Substitutions in a minibinder against a CdiI immunity protein

The binder covered a mostly helical surface on a CdiI immunity protein domain-containing protein from an Acetobacteraceae bacterium. That surface included the N-terminal helices, a proline-bearing loop with acidic residues beside it, and an arginine and histidine from later in the chain. All structures and binding effects here were computed, and only experiments could confirm them.

Target: MLLSHKYPQFSHLLAGYFNPDFTEEYGHYDKALEGFCQDACDYEEIQQTIHEIRSYLHSNPSSEEEIENFMDRLGNHYLYQYDKFTPLTWIHYIENYLQNYLNQHQK

Starting binder: SLEALQKLKARAGIELSLFDAETRTYIIRMNGRDYVLTEEQVFVMTDFILRNPKRKFRRAGAQ

Modelled complex:
């Protein structure tokens, strides 16, 4: 079973919006995240994505390399290190972005 | 499987070819650019496309 079947929403975000060519499609990681949120069928898809991220982090991954490999296996191709993210700060940036989107748009 | 990989071309406009049989790596072409992916990465991308037909990889200026 692919790891993406255990984390289907997070893999959807990474594989779909941070594909190898995402800078041509979106230009910036904020625009890709915005695209994911706007394309979501409902806020429950975004909430499930946050839940999957939190569930993974609650498993206490042992290293930055483990977090990087986790996201790579889910389909991430964005080289976040060039924007000065570590694997940990990038995964938290995504989590925080999604939560802030919900806070701003959910009534 | 070759059939699954051909679906990437048909549905997303992604051309796929073998890069290195020993490392099981592939070249994909997206919007005129080449990227090297592992077989697992190709399977994840294919799975995304099949499960999310309206959220497939977008082409710039497609609309």
């Amino acid at each position: 079973m692919l790891l993406s079947h255990k984390y289907p929403q997070f893999s959807h975000l990474l594989a779909g919006y941070f594909n190898p060519d995402f800078t041509e499609e979106y230009g910036h990681y904020d625009k890709a995240l915005e695209g994911f949120c706007q394309d979501a069928c409902d806020y429950e898809e975004i909430q499930q994505t946050i839940h999957e991220i939190r569930s993974y982090l609650h498993s206490n991954p042992s290293s930055e390399e483990e977090i990087e490999n986790f996201m790579d296996r889910l389909g991430n191709h964005y080289l976040y290190q060039y924007d000065k993210f570590t694997p940990l700060t990038w995964i938290h940036y995504i989590e925080n972005y999604l939560q802030n989107y919900l806070n701003q748009h959910q009534k | 499987s070759l059939e699954a990989l051909q679906k990437l071309k048909a549905r997303a406009g992604i051309e796929l070819s073998l890069f290195d049989a020993e490392t099981r790596t592939y070249i994909i072409r997206m919007n005129g650019r080449d990227y090297v992916l592992t077989e697992e990465q190709v399977f994840v991308m294919t799975d995304f496309i099949l499960r999310n037909p309206k959220r497939k990889f977008r082409r710039a200026g497609a609309q």

The 63-residue binder laid its strands mainly against target Asn19, Pro20 and Asp21, while its second helix reached from target Arg73 to His12. Every substitution below was made in the binder, and each mutant was built from and compared with the incumbent, the best design up to that point.

1. Arg51 to Lys, Phe57 to Tyr and Arg58 to Gln were tried together. Phe57, in a loop, rested on target Gly16 and Asn19, while the arginines grazed target Pro8 and Glu25, respectively. The mutant ranked worse. It had no reliable binding pose, so the responsible substitution could not be identified.

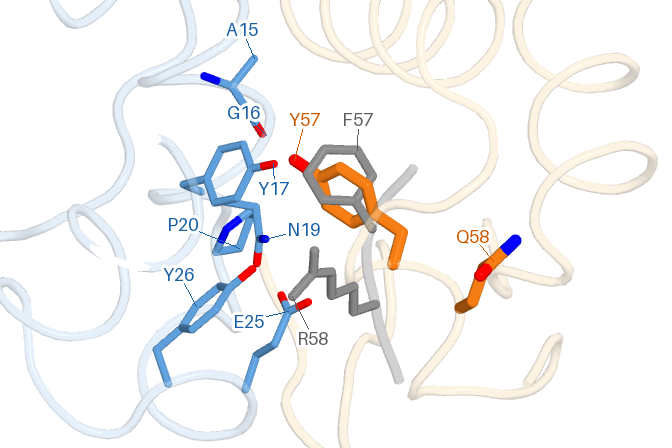
Phe57 to Tyr and Arg58 to Gln, overlaid on the earlier pose near target Gly16, Asn19 and Glu25, with old side chains gray, new ones orange and target residues blue. Throughout, dashed lines are the polar contacts of just the one model drawn; the text follows the consensus of the predictions, so the two can differ.

2. Met30 to Lys came with Asn31 to His and Arg58 to Lys. Met30, on the second strand, covered target Asn19, Pro20 and Asp21; Asn31 hydrogen-bonded to that aspartate, and Arg58 brushed target Glu25. Predicted binding was weaker, with no dependable pose. Disturbing two neighboring contacts with the target loop may have been too costly.

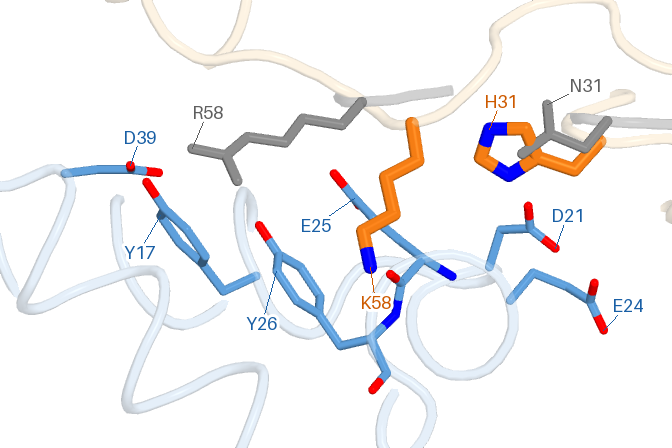
Arg58 to Lys and Asn31 to His, overlaid on the earlier pose near target Asp21, Glu24 and Glu25.

3. Met30 to Val, Tyr35 to His and Asn52 to His were combined. Like Met30, third-strand Tyr35 lay on target Pro20 and Asp21, hydrogen-bonding to the latter; Asn52 hydrogen-bonded to target His12. This mutant ranked worse, and its placement was uncertain. Valine may have been too short to replace methionine, though nothing isolated that effect.

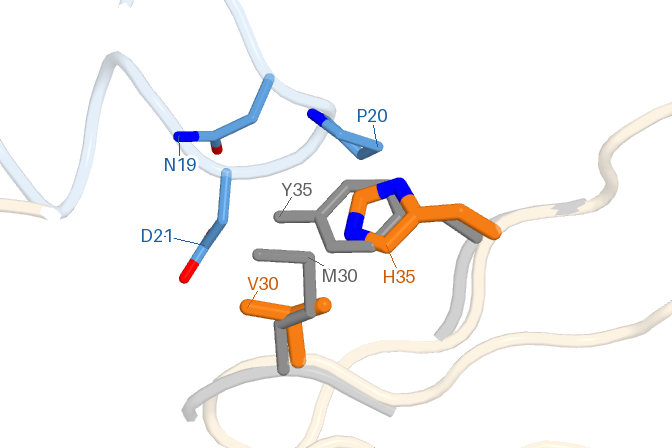
Tyr35 to His and Met30 to Val beside target Asn19, Pro20 and Asp21.

4. Ile49 to Leu altered a second-helix residue with no lasting target contact. The mutant ranked better and became the incumbent. Leucine made no steady contact either, so any explanation was indirect, perhaps its greater preference for helices.

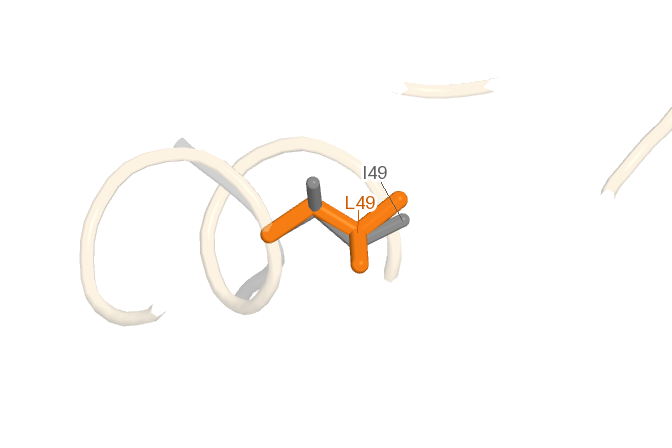
Ile49 to Leu, with no target residue near enough to show.

5. Lys9 to Phe and Ile27 to Thr accompanied Tyr35 to His. The first two, in the first helix and second strand, had no steady target contact; Tyr35 met target Pro20 and Asp21. Predicted binding was stronger, and all three were kept. His35 stayed on Pro20 without the hydrogen bond to Asp21, and binder Met45 also lost its Pro20 contact. The contacts did not explain the gain, but that hydrogen bond was apparently dispensable.

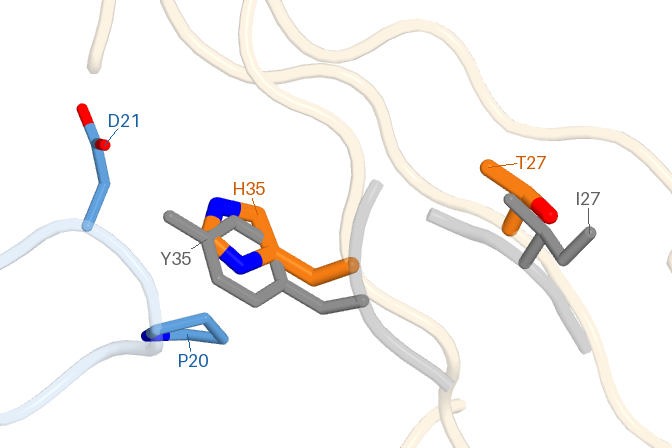
Tyr35 to His and Ile27 to Thr, with target Pro20 and Asp21.

6. Arg33 to Tyr, Gln41 to Leu and Arg51 to His came next. Arg33, on the third strand, formed salt bridges with target Asp21 and Glu24; the two helix residues skimmed target His77 and Pro8, respectively. The ranking was about level, so the incumbent stayed. Tyr33 lost the bridges, Leu41 lightly touched the region around target Arg73, and His51 settled on target His12. Gains and losses may have cancelled.

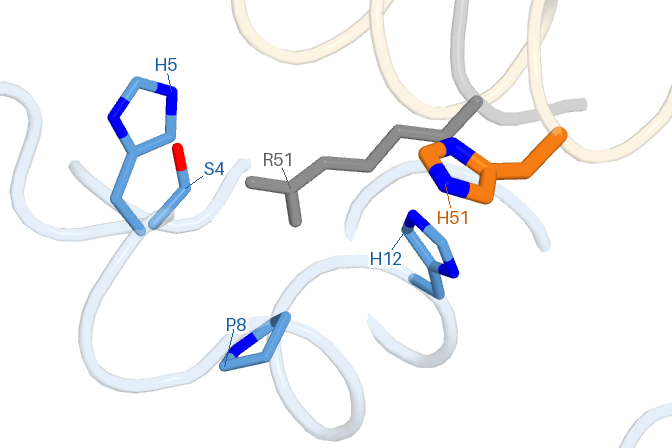
Arg51 to His near target His5, Pro8 and His12.

7. Arg51 to Ser shortened a side chain that only grazed target Pro8. Predicted binding was essentially unchanged, and arginine was retained. Serine made no steady contact, suggesting that this position contributed little at that stage.

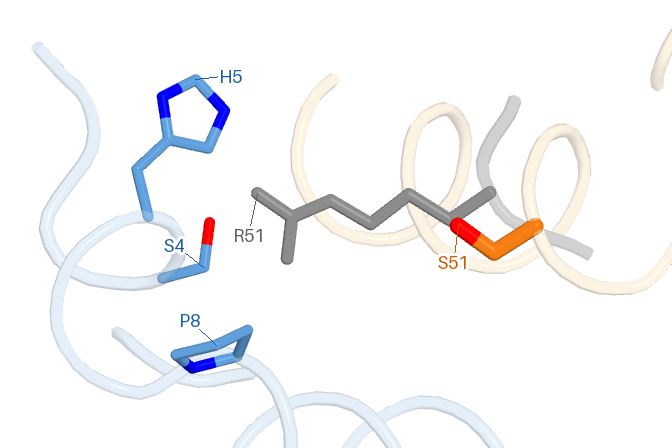
Arg51 to Ser near target Ser4, His5 and Pro8.

8. Leu37 to Ile changed a third-strand residue lying against target His77. It ranked better and was carried forward. Isoleucine kept that contact, and binder Gln41 gained a hydrogen bond to the backbone of target Asp72. Beta-branched residues suit strands, so isoleucine may have steadied this edge of the interface.

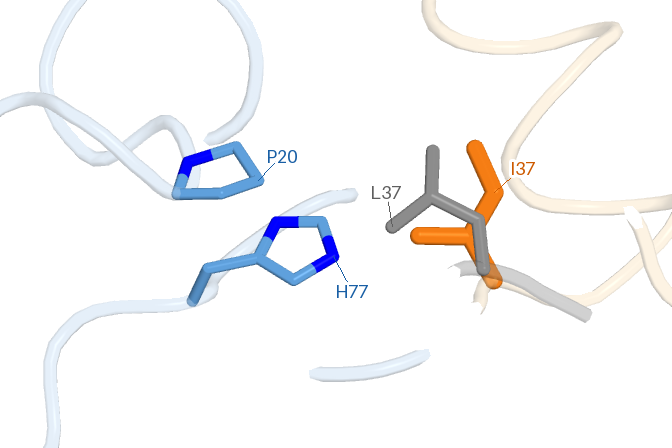
Leu37 to Ile with target Pro20 and His77.

9. Asn52 to Thr affected the loop after the second helix, where asparagine now only brushed target His12. The mutant ranked worse. Threonine made a similarly faint contact and binder Val44 gained packing on target Leu74, leaving the decline unexplained.

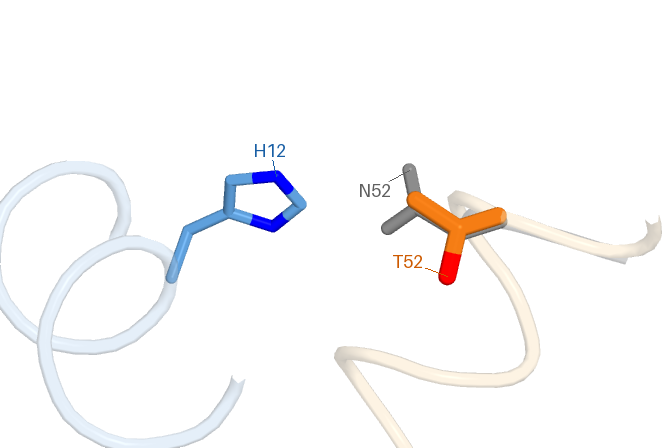
Asn52 to Thr beside target His12.

10. Arg33 to Lys, Asn52 to Asp and Arg55 to Tyr were made together. Arg33 lightly touched target Asp21 and Glu24, and Asn52 target His12. Arg55, in the final loop, hydrogen-bonded to the backbone of target Gly16 and paired with target Glu25. Predicted binding was much weaker. Lys33 bridged to Glu24 and binder Arg58 to target Asp39, but Tyr55 traded the arginine's interactions for a hydrogen bond to target Asn19, which binder Phe57 no longer covered. Losing Arg55 and adding negative charge near an acidic surface were both plausible causes.

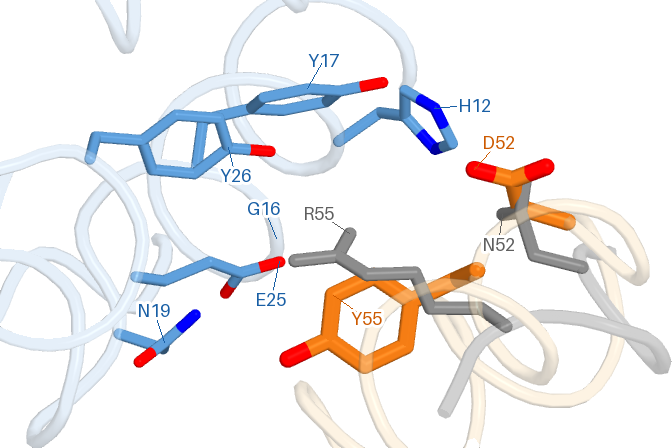
Arg55 to Tyr and Asn52 to Asp near target His12, Gly16, Asn19 and Glu25.

11. Phe43 to Leu replaced a second-helix ring that by then had only slight contact with target Leu2. The mutant ranked far worse, even though leucine packed against Leu2. The contacts offered no explanation; the ring may have supported the binder's own structure.

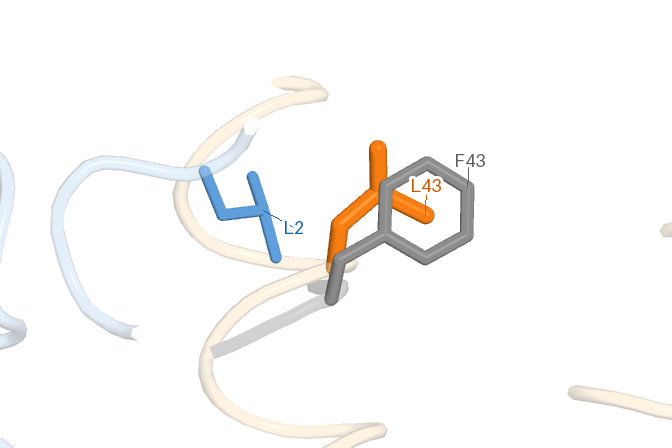
Phe43 to Leu beside target Leu2.

12. Val44 to Ala was combined with Asn52 to Thr and Arg58 to Glu. Val44, in the second helix, lightly touched target Ser4, Ser11, Ala15, Arg73, Leu74 and Gly75. Asn52 grazed target His12, and Arg58 had no steady partner. Stronger predicted binding made this the incumbent. Those contacts were unchanged, but binder Phe48 gained packing on target Tyr17. Small, helix-favoring alanine may have let the helix seat better, although its effect was not isolated. Thr52, unfavorable alone, was carried along.

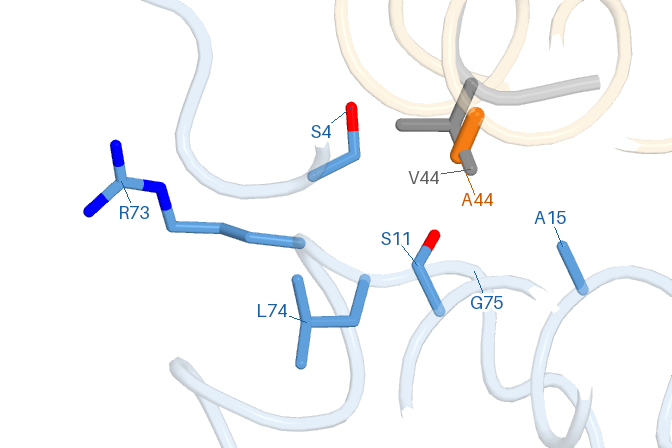
Val44 to Ala among target Ser4, Ser11, Ala15, Arg73, Leu74 and Gly75.

13. Phe48 to Ser removed the second-helix ring lying across target His12, Gly16 and Tyr17. The mutant ranked far worse. Serine hydrogen-bonded to His12 and the Gly16 backbone, and binder Lys56 reached target Tyr17 and Glu25, but Arg55 lost its salt bridge and Phe57 its contact with target Asn19. The new polar contacts probably could not replace a broad ring over the flat surface that glycine leaves.

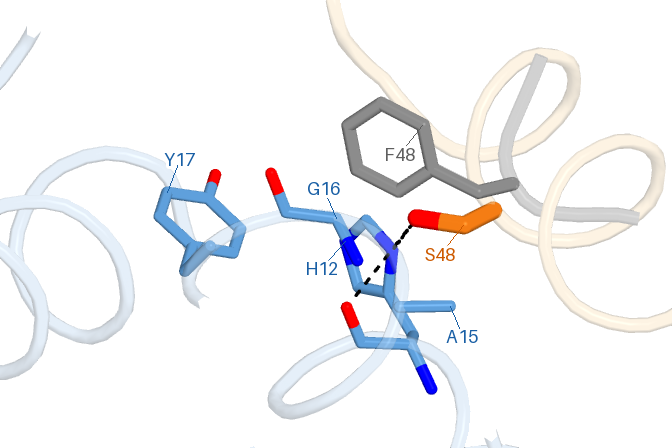
Phe48 to Ser against target His12, Ala15, Gly16 and Tyr17.

14. Ala60 to Ser changed a tail residue with no steady target contact. The ranking scarcely moved, and alanine stayed. Serine found no partner either, consistent with a position outside the interface.

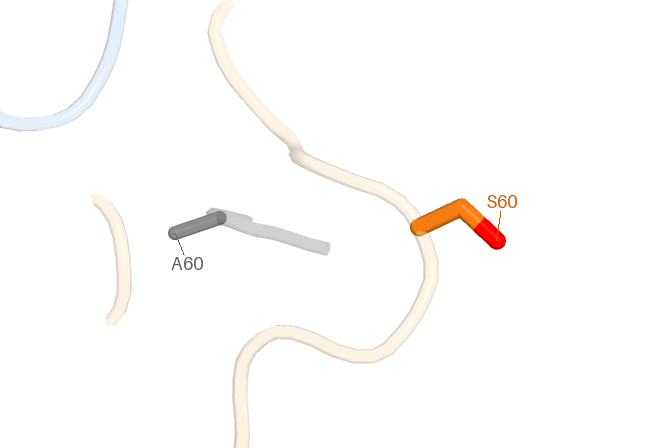
Ala60 to Ser, with the old binder overlaid on the new pose and no target residue close enough to show.

15. Ile28 to Ala, Glu40 to Lys and Phe57 to Met were tried together. Ile28 rested on target Pro20 and Phe57 on target Asn19, while Glu40, in the second helix, formed a salt bridge with target Arg73. Predicted binding was much weaker, and no trustworthy pose emerged. Lysine would be expected to repel Arg73, but lost packing could also have contributed.

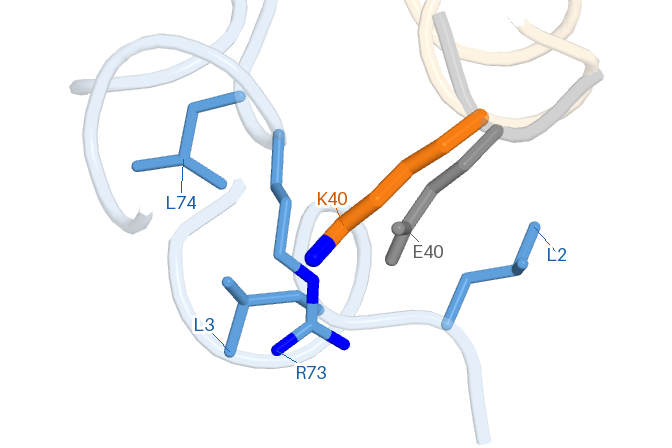
Glu40 to Lys, overlaid on the earlier pose near target Leu2, Arg73 and Leu74.

16. Met30 to Gln came with Ala44 to Gly and Arg51 to Gln. Met30 covered target Asn19 through Asp21, Ala44 kept its light contacts around target Ala15 and Leu74, and Arg51 now hydrogen-bonded to target Gln9 and lay against His12. This mutant ranked far worse and could not be placed reliably. A more polar residue over the proline, a glycine-loosened helix or the missing arginine could each have mattered.

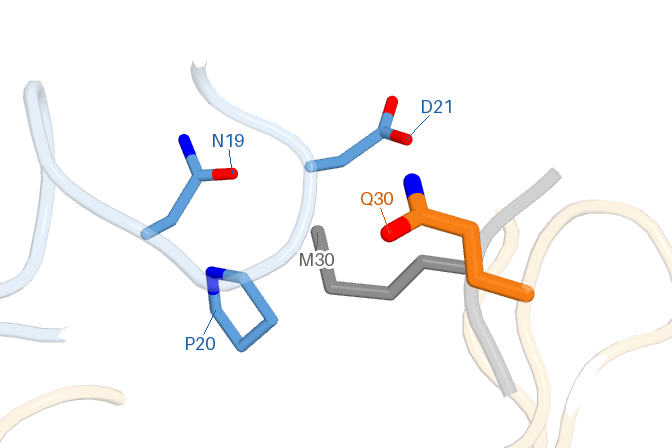
Met30 to Gln, overlaid on the earlier pose beside target Asn19, Pro20 and Asp21.

17. Glu40 to Met removed the charge from a residue that both packed and paired with target Arg73. Predicted binding was much weaker. Methionine kept the packing but lost the salt bridge. Binder Gln41 shifted from the backbone of target Asp72 to His77, and binder Arg33 gained a bridge to target Asp21. This single substitution suggested that the negative charge at position 40 mattered.

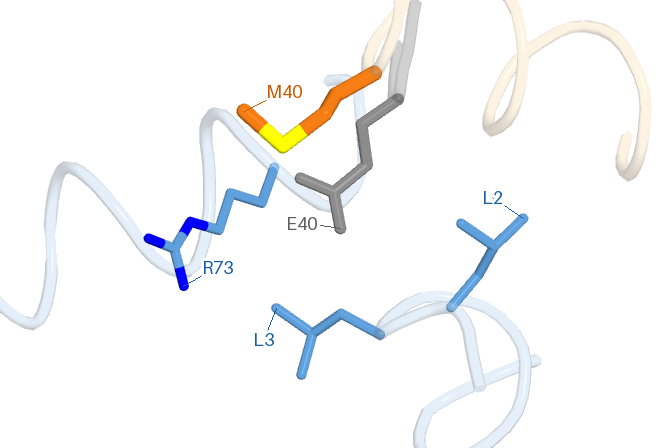
Glu40 to Met near target Leu2, Leu3 and Arg73.

The best design was mutant 12, which ranked far better than the start and had a confidently predicted interface. It carried Lys9 to Phe, Ile27 to Thr, Tyr35 to His, Leu37 to Ile, Val44 to Ala, Ile49 to Leu, Asn52 to Thr and Arg58 to Glu.

Final binder: SLEALQKLFARAGIELSLFDAETRTYTIRMNGRDHVITEEQVFAMTDFLLRTPKRKFERAGAQ

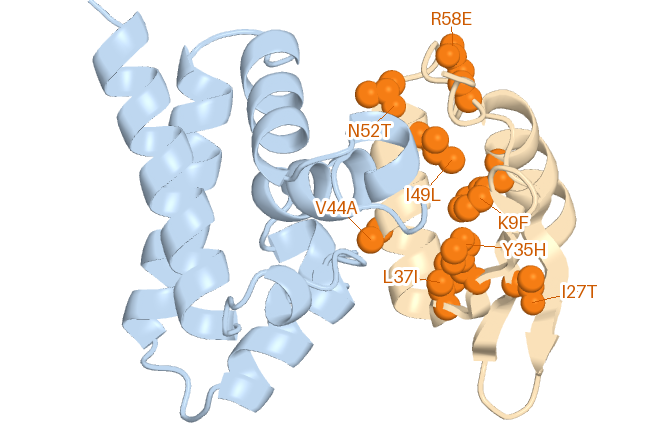
The final complex, with the target pale blue, the binder pale orange and side chains that differ from the start as orange spheres.

The predictions most clearly favored an acid at binder position 40 facing target Arg73, a large aromatic at 48 over target His12, Gly16 and Tyr17, and phenylalanine at 43 beside target Leu2. They also preferred isoleucine at 37 against target His77 and leucine at 49, away from the target.

With less certainty, because the evidence came from combined substitutions, they favored nonpolar Ile28 and Met30 over target Pro20, Phe57 on target Asn19, Arg55 facing target Glu25, and alanine at 44. Binder positions 51 and 60 tolerated serine when it was tried. The changes to avoid were neutralizing or reversing Glu40 and shrinking the rings at 43 or 48, and replacing Met30 also looked risky.